The target was an anti-sigma factor antagonist from Pseudonocardia, possibly a single domain of it: MGETVQPGPGVAGASASEFLDTTISRPEPATVLLSVRGEIDTLTAPAFTAATDELLAAPGETLVVDLSEVRFLASSGLAVLISAAHRAEERGLRLRLVVPTRAVRRPIEITGTGQLFDLHGDVAAATGGRD

The starting design was a 68-residue minibinder with three helices: MSIEELRARADREQARALREPTLEAYERFQEAFYEYLKRLREAGEFVPPKLENPSEFRRVIRRIFRRQ

Here is the predicted structure of the unmutated complex.
Amino acid sequence: MGETVQPGPGVAGASASEFLDTTISRPEPATVLLSVRGEIDTLTAPAFTAATDELLAAPGETLVVDLSEVRFLASSGLAVLISAAHRAEERGLRLRLVVPTRAVRRPIEITGTGQLFDLHGDVAAATGGRD
Amino acid sequence: MSIEELRARADREQARALREPTLEAYERFQEAFYEYLKRLREAGEFVPPKLENPSEFRRVIRRIFRRQ
């Protein structure tokens, strides 16, 4: 049986595992996708930062953050995304975000931060090179 | 106010605006968020120049509400 263990010996961002899950994948050879699930707030912001750092360090021509399974994006998460957008611009890239829900899209619209990103309604649009 | 207090205030205003999406609530969230960004900039974090003037984005909020 699961004897222990869920919380345990964490990396940084302890306890964040119950509230945020991140995965990096390559749906296309030149595309790196960070998939995020859960809530991005003060507790989970360190884990989100580490994930965006990994995304931005990866070689590729298209960098995507998929927020479609994020239920809440607090101001600390917006600050992480702002920093990530700047670092993508330093590589000559514009960070793409998948923001299908109002709960996540609204804070981006209200703050005017959306102008820093390419916004998409679904992952296929953000990753497929749909010109 | 400390960076943490400004962040917490922005988070509270955001949560309130999500529960009660009124024009005034969105404007308060925007103001709180930009105060937080200002303090981040003062602490040495890069904040894009596009985000230095929040008054332009106050008009965006009004546009959102006129459409719905």
């Amino acid at each position: 049986m699961g004897e222990t263990v869920q919380p345990g010996p964490g990396v940084a961002g302890a306890s964040a595992s119950e509230f945020l899950d991140t995965t990096i994948s390559r749906p296309e050879p030149a595309t790196v996708l960070l998939s995020v699930r859960g809530e991005i707030d003060t507790l989970t912001a360190p884990a989100f930062t580490a994930a965006t750092d990994e995304l931005l360090a990866a070689p590729g021509e298209t960098l995507v953050v998929d927020l479609s399974e994020v239920r809440f994006l607090a101001s600390s998460g917006l600050a992480v995304l702002i920093s990530a957008a700047h670092r993508a611009e330093e590589r000559g890239l514009r960070l793409r975000l998948v923001v299908p829900t109002r709960a996540v899209r609204r804070p981006i619209e209200i703050t005017g931060t959306g102008q820093l990103f390419d916004l998409h309604g679904d992952v296929a649009a953000a990753t497929g090179g749909r010109d | 106010m400390s960076i943490e207090e400004l962040r917490a205030r922005a988070d509270r205003e955001q949560a309130r605006a999500l529960r009660e999406p009124t024009l005034e609530a969105y404007e308060r969230f925007q103001e709180a968020f930009y105060e937080y960004l200002k303090r981040l900039r003062e602490a040495g974090e890069f904040v894009p120049p596009k985000l230095e003037n929040p008054s332009e984005f106050r008009r965006v909020i009004r546009r959102i509400f006129r459409r719905q």

The target site was mostly helical. It combined hydrophobic residues (L78, A79, I82, P107, I110, L116) with polar ones (S75, S76, T111) and charged ones (R102, R106, E109). All structures and outcomes here came from computer prediction, not from measurement. Each candidate was made by changing the running best binder and was compared with it.

The first candidate was Y26->M + Y34->F + L37->H. Binder Y26 had hydrogen-bonded to target R106 and Y34 to the backbone of target T111, while L37 lay against target I82. Predicted binding was far weaker. No reliable pose emerged; lost hydroxyls or a polar ring beside I82 could have been responsible.

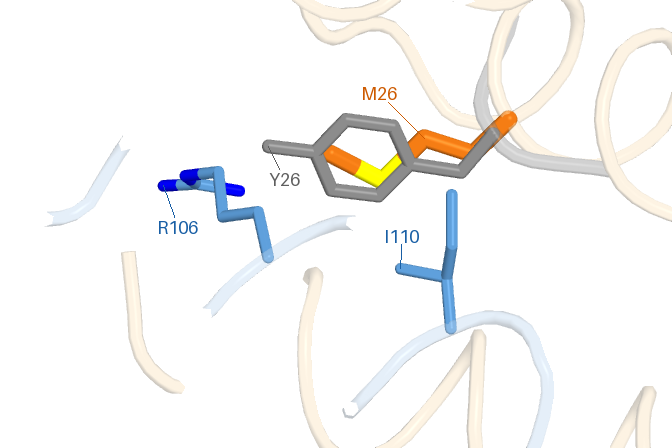
Y26->M is shown with target R106 and I110, with the old side chain gray, the new one orange and target residues blue. Here and below, any dashes link polar atoms that lie close in one sampled model; the text counts only contacts that most of the models share.

Q30->E altered a glutamine that hydrogen-bonded to the backbone of target I110. The candidate underperformed in silico. Its placement was uncertain, but glutamate lacks the amide NH2 and probably could not donate to a backbone carbonyl.

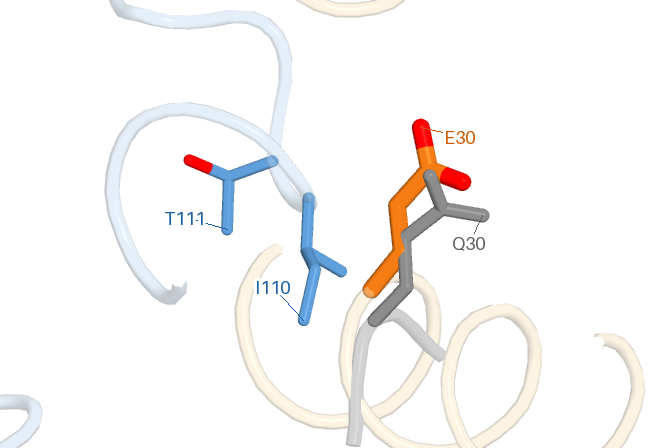
Q30->E is shown with target I110 and T111.

R7->H replaced a helix 1 arginine resting on target S76. The change was predicted to diminish binding. The pose was unresolved, so histidine's shorter reach is only a possible reason.

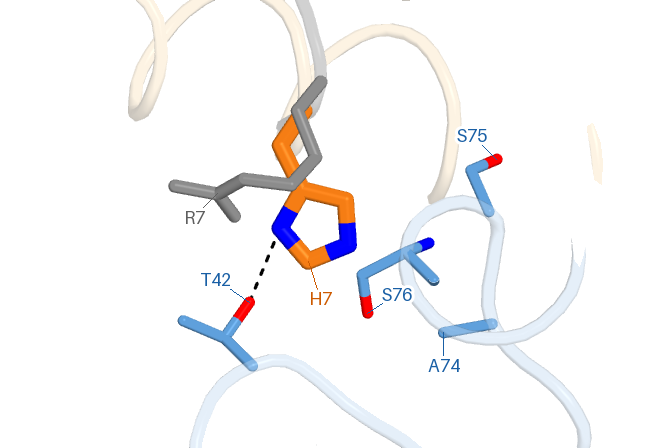
R7->H is shown with target T42, A74, S75 and S76.

V60->A + I64->L changed helix 3, where V60 grazed target E109 and I64 lay against it. The modelled interaction got stronger, and this became the running best. L64 reached target I110 as well as E109, while A60 brushed E109 and G112. Better hydrophobic coverage of I110 may have helped, though neither change was tested alone.

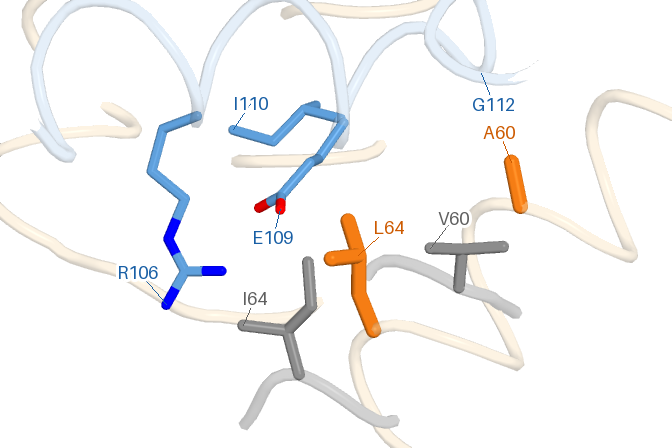
V60->A + I64->L is shown with target R106, E109, I110 and G112.

In the loop after helix 2, F46->Y + L51->E altered a contact with target I82 and a marginal one with L116. The pair was predicted to be deleterious. Y46 kept I82 and added target S83, but E51 found no stable partner, and binder V47 and P49 lost contacts. The loop may have settled less favorably.

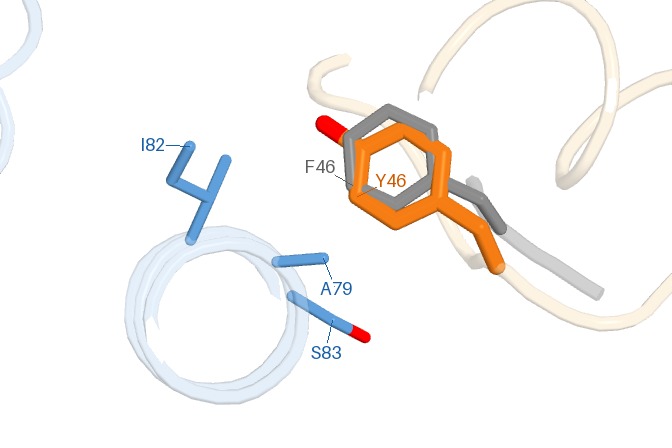
F46->Y is shown with target A79, I82 and S83.

D11->I + A60->S replaced a helix 1 aspartate, hydrogen-bonded to the backbone and side chain of target S75, and the alanine near target E109 and G112. It underperformed by a wide margin in silico. No dependable pose was found, plausibly because isoleucine's side chain cannot accept hydrogen bonds.

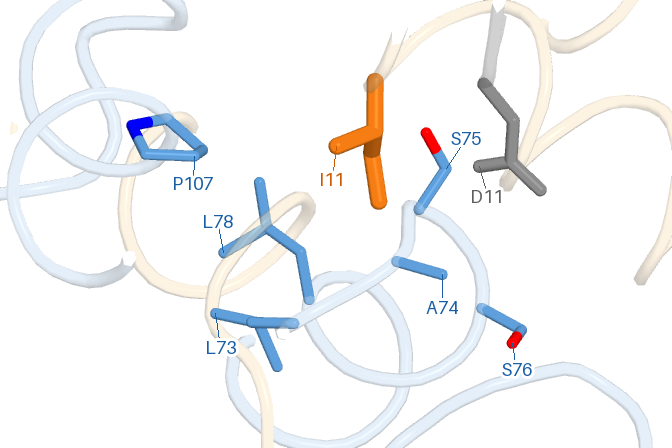
D11->I is overlaid on the earlier pose, with target S75 and its neighbors.

Next came Q30->K + Y36->D + V47->A. On the target, Q30 had bonded to the I110 backbone, Y36 had covered S75 and S76, and V47 had met H86. The modelled interaction got much weaker. The binder could not be placed reliably; shrinking positions 36 and 47 and adding charges to helix 2 may both have mattered.

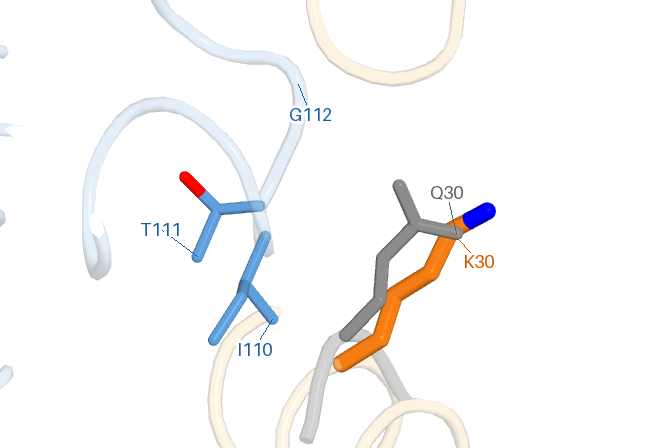
Q30->K is shown with target I110, T111 and G112.

E4->M + D11->L + Y26->H involved residues that respectively skimmed target T42, bonded to S75 and leaned on I110. The set was predicted to diminish binding sharply. Its pose was uncertain. As with D11->I, a hydrocarbon replaced the hydrogen-bond partner of S75, suggesting a shared cause without isolating it.

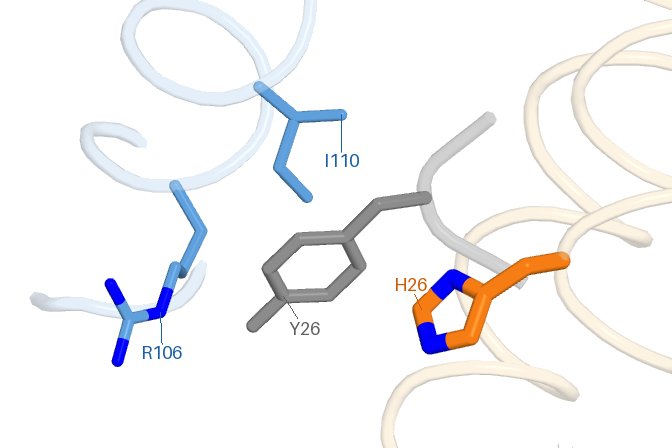
Y26->H is overlaid on the earlier pose, with target R106 and I110.

P21->E changed a proline in the loop between helices 1 and 2 that had no lasting target contact. It outperformed the running best in silico and was carried forward. E21 formed a salt bridge with target R102, so the gain likely came from giving an unused position a complementary charge.

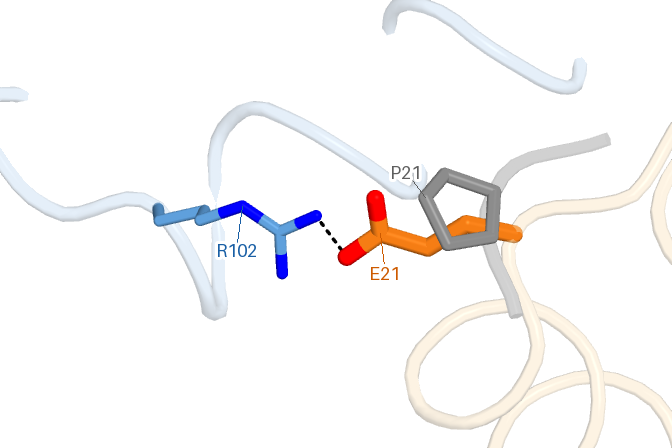
P21->E is shown with target R102.

L18->Q + Y36->S + P48->I followed. On the target, L18 had rested on R106 and P107, Y36 on S75 and S76, and P48 lightly on H86. Predicted binding was much weaker. Although I48 reached target I82, Q18 only grazed target F72, S36 held no contact, and the E21 salt bridge disappeared. Lost packing from helices 1 and 2 probably outweighed the new contacts.

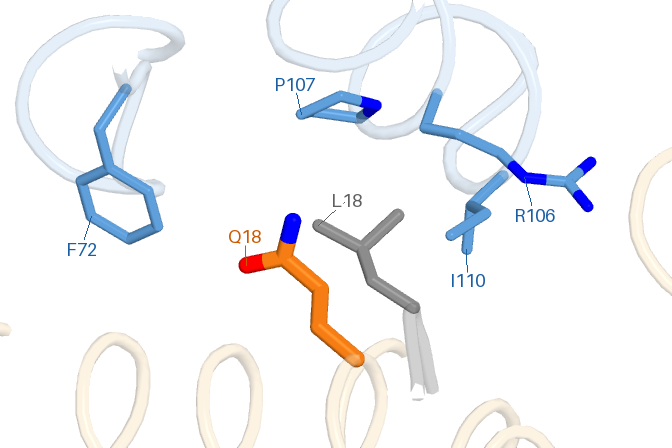
L18->Q is shown with target F72, R106, P107 and I110.

A10->S added a hydroxyl to a helix 1 residue in faint contact with target S75. It was predicted to be strongly deleterious. No clear pose remained, and so faint a contact does not explain the effect. Serine may have destabilized the helix or disturbed nearby hydrogen bonds.

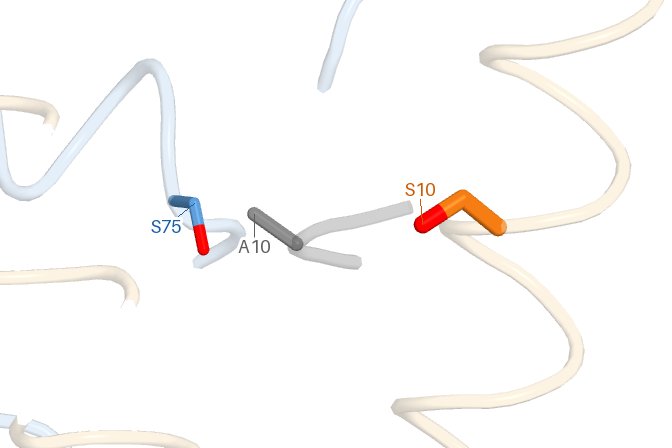
A10->S is overlaid on the earlier pose, with target S75.

In E45->L + P48->Y + P54->M, only loop residue P48 had touched the target, lightly at H86. The combination was predicted to boost binding and became the running best. Y48 settled against target I82 and L116, and binder F46 gained target A79 and S83, while L45 and M54 made no stable contact. The tyrosine ring is a plausible contributor, but the changes were not separated.

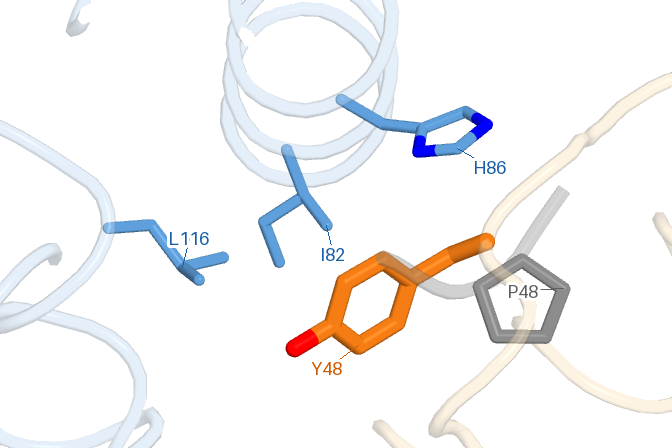
P48->Y is shown with target I82, H86 and L116.

L18->F + I61->M changed residues in helices 1 and 3 that both met target I110, with L18 also touching R106 and P107. The modelled interaction got weaker. F18 retained only R106, and M61 merely brushed target G112. The branched aliphatic side chains apparently fitted better around I110.

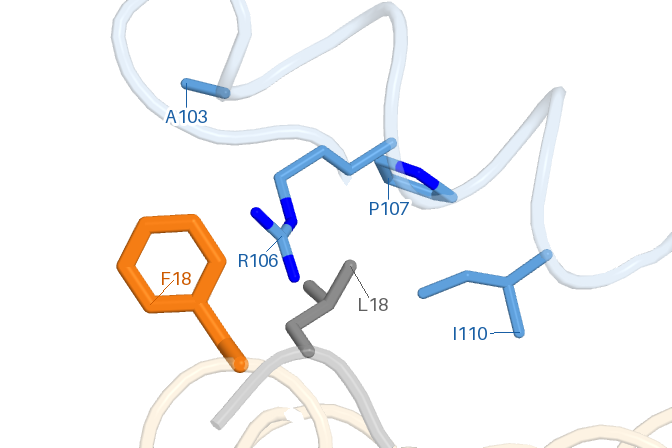
L18->F is shown with target A103, R106, P107 and I110.

F33->L + Y36->F lay in helix 2, where F33 spanned target S75, L78, I82 and T111, and Y36 covered S75 and S76. This candidate underperformed heavily in silico. F36 kept the tyrosine's contacts, but L33 lost L78 and I82, and binder Y34 lost its bond to T111. Leucine probably underfilled the hydrophobic patch, although the missing hydroxyl at position 36 could also have mattered.

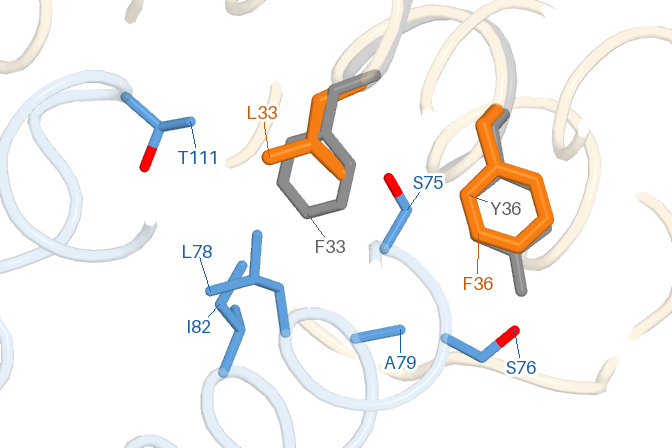
F33->L + Y36->F is shown with target S75, S76, L78, A79, I82 and T111.

L40->K replaced a helix 2 leucine just within reach of target A79. Predicted binding was weaker. K40 still grazed A79, but binder Q14, F46 and F57 lost contacts with target S75, S83 and T113, respectively. A charge beside nonpolar surface may have shifted the fit.

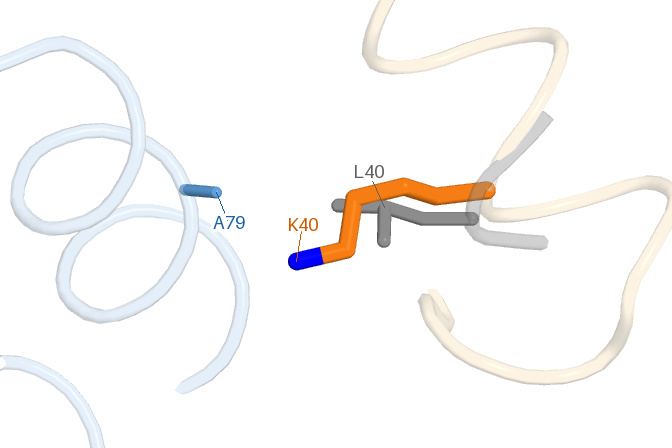
L40->K is shown with target A79.

Y48->I + I61->H exchanged the loop ring lying on target I82 and L116 and the isoleucine on target I110. The changes were predicted to diminish binding. I48 only skimmed target H86, and H61 sat loosely by I110 and G112, consistent with poorer hydrophobic packing in both places.

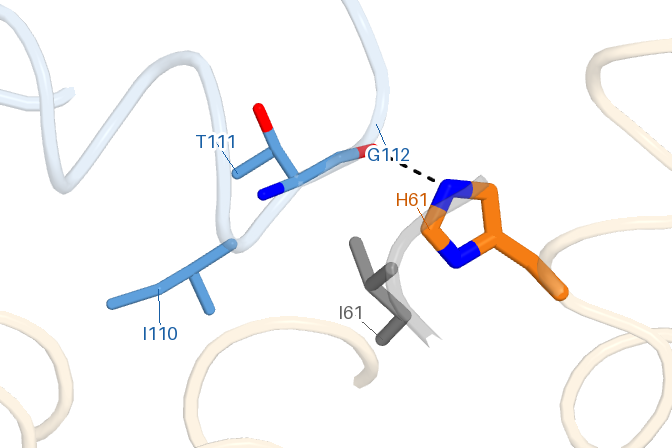
I61->H is shown with target I110, T111 and G112, with the old binder overlaid on the new pose.

E21->W + L40->H + E56->A altered the salt-bridge partner of target R102 and residues marginally touching target A79 and Q115. The modelled interaction got far weaker. No trustworthy pose was obtained, so loss of the salt bridge is a likely but perhaps partial explanation.

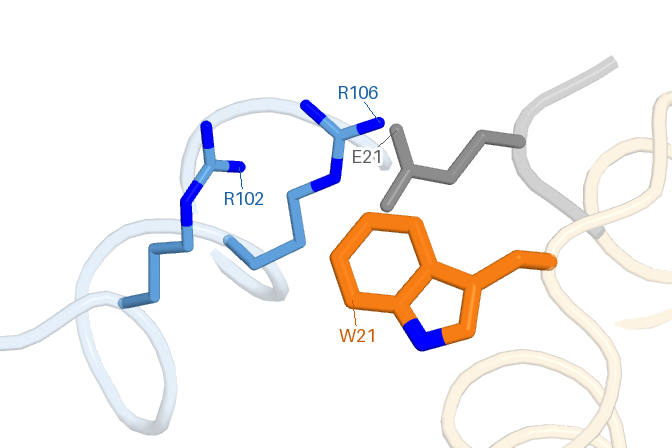
E21->W is shown with target R102 and R106.

The best design overall carried P21->E + E45->L + P48->Y + P54->M + V60->A + I64->L. It far outperformed the start in silico and had a confidently predicted interface.

Its sequence was: MSIEELRARADREQARALREETLEAYERFQEAFYEYLKRLREAGLFVYPKLENMSEFRRAIRRLFRRQ

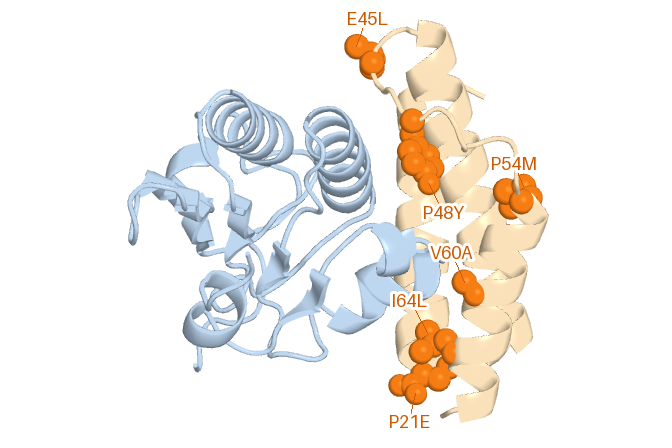
The final complex is shown with the target pale blue, the binder pale orange and side chains differing from the start as orange spheres.

For this target, the predictions favored hydrophobic coverage of two neighboring patches. Around target I82, they favored aromatic rings at binder positions 33, 46 and 48. Around target I110, they favored branched aliphatic L18 and I61 alongside aromatic Y26 and F29, with small A60 and aliphatic L64 nearby.

They also favored well-placed polar partners: binder D11 and Q14 at target S75, with the ring of binder Y36 beside them; binder Q30 and Y34 bonding to the backbone of target T111; the long R7 reaching target T42; and acidic E21 facing target R102.

Single changes argued against histidine at binder position 7, serine at 10, glutamate at 30 and lysine at 40. Combined changes argued, less directly, against making D11 hydrophobic or replacing the rings at 26, 33, 36 and 48 with smaller side chains.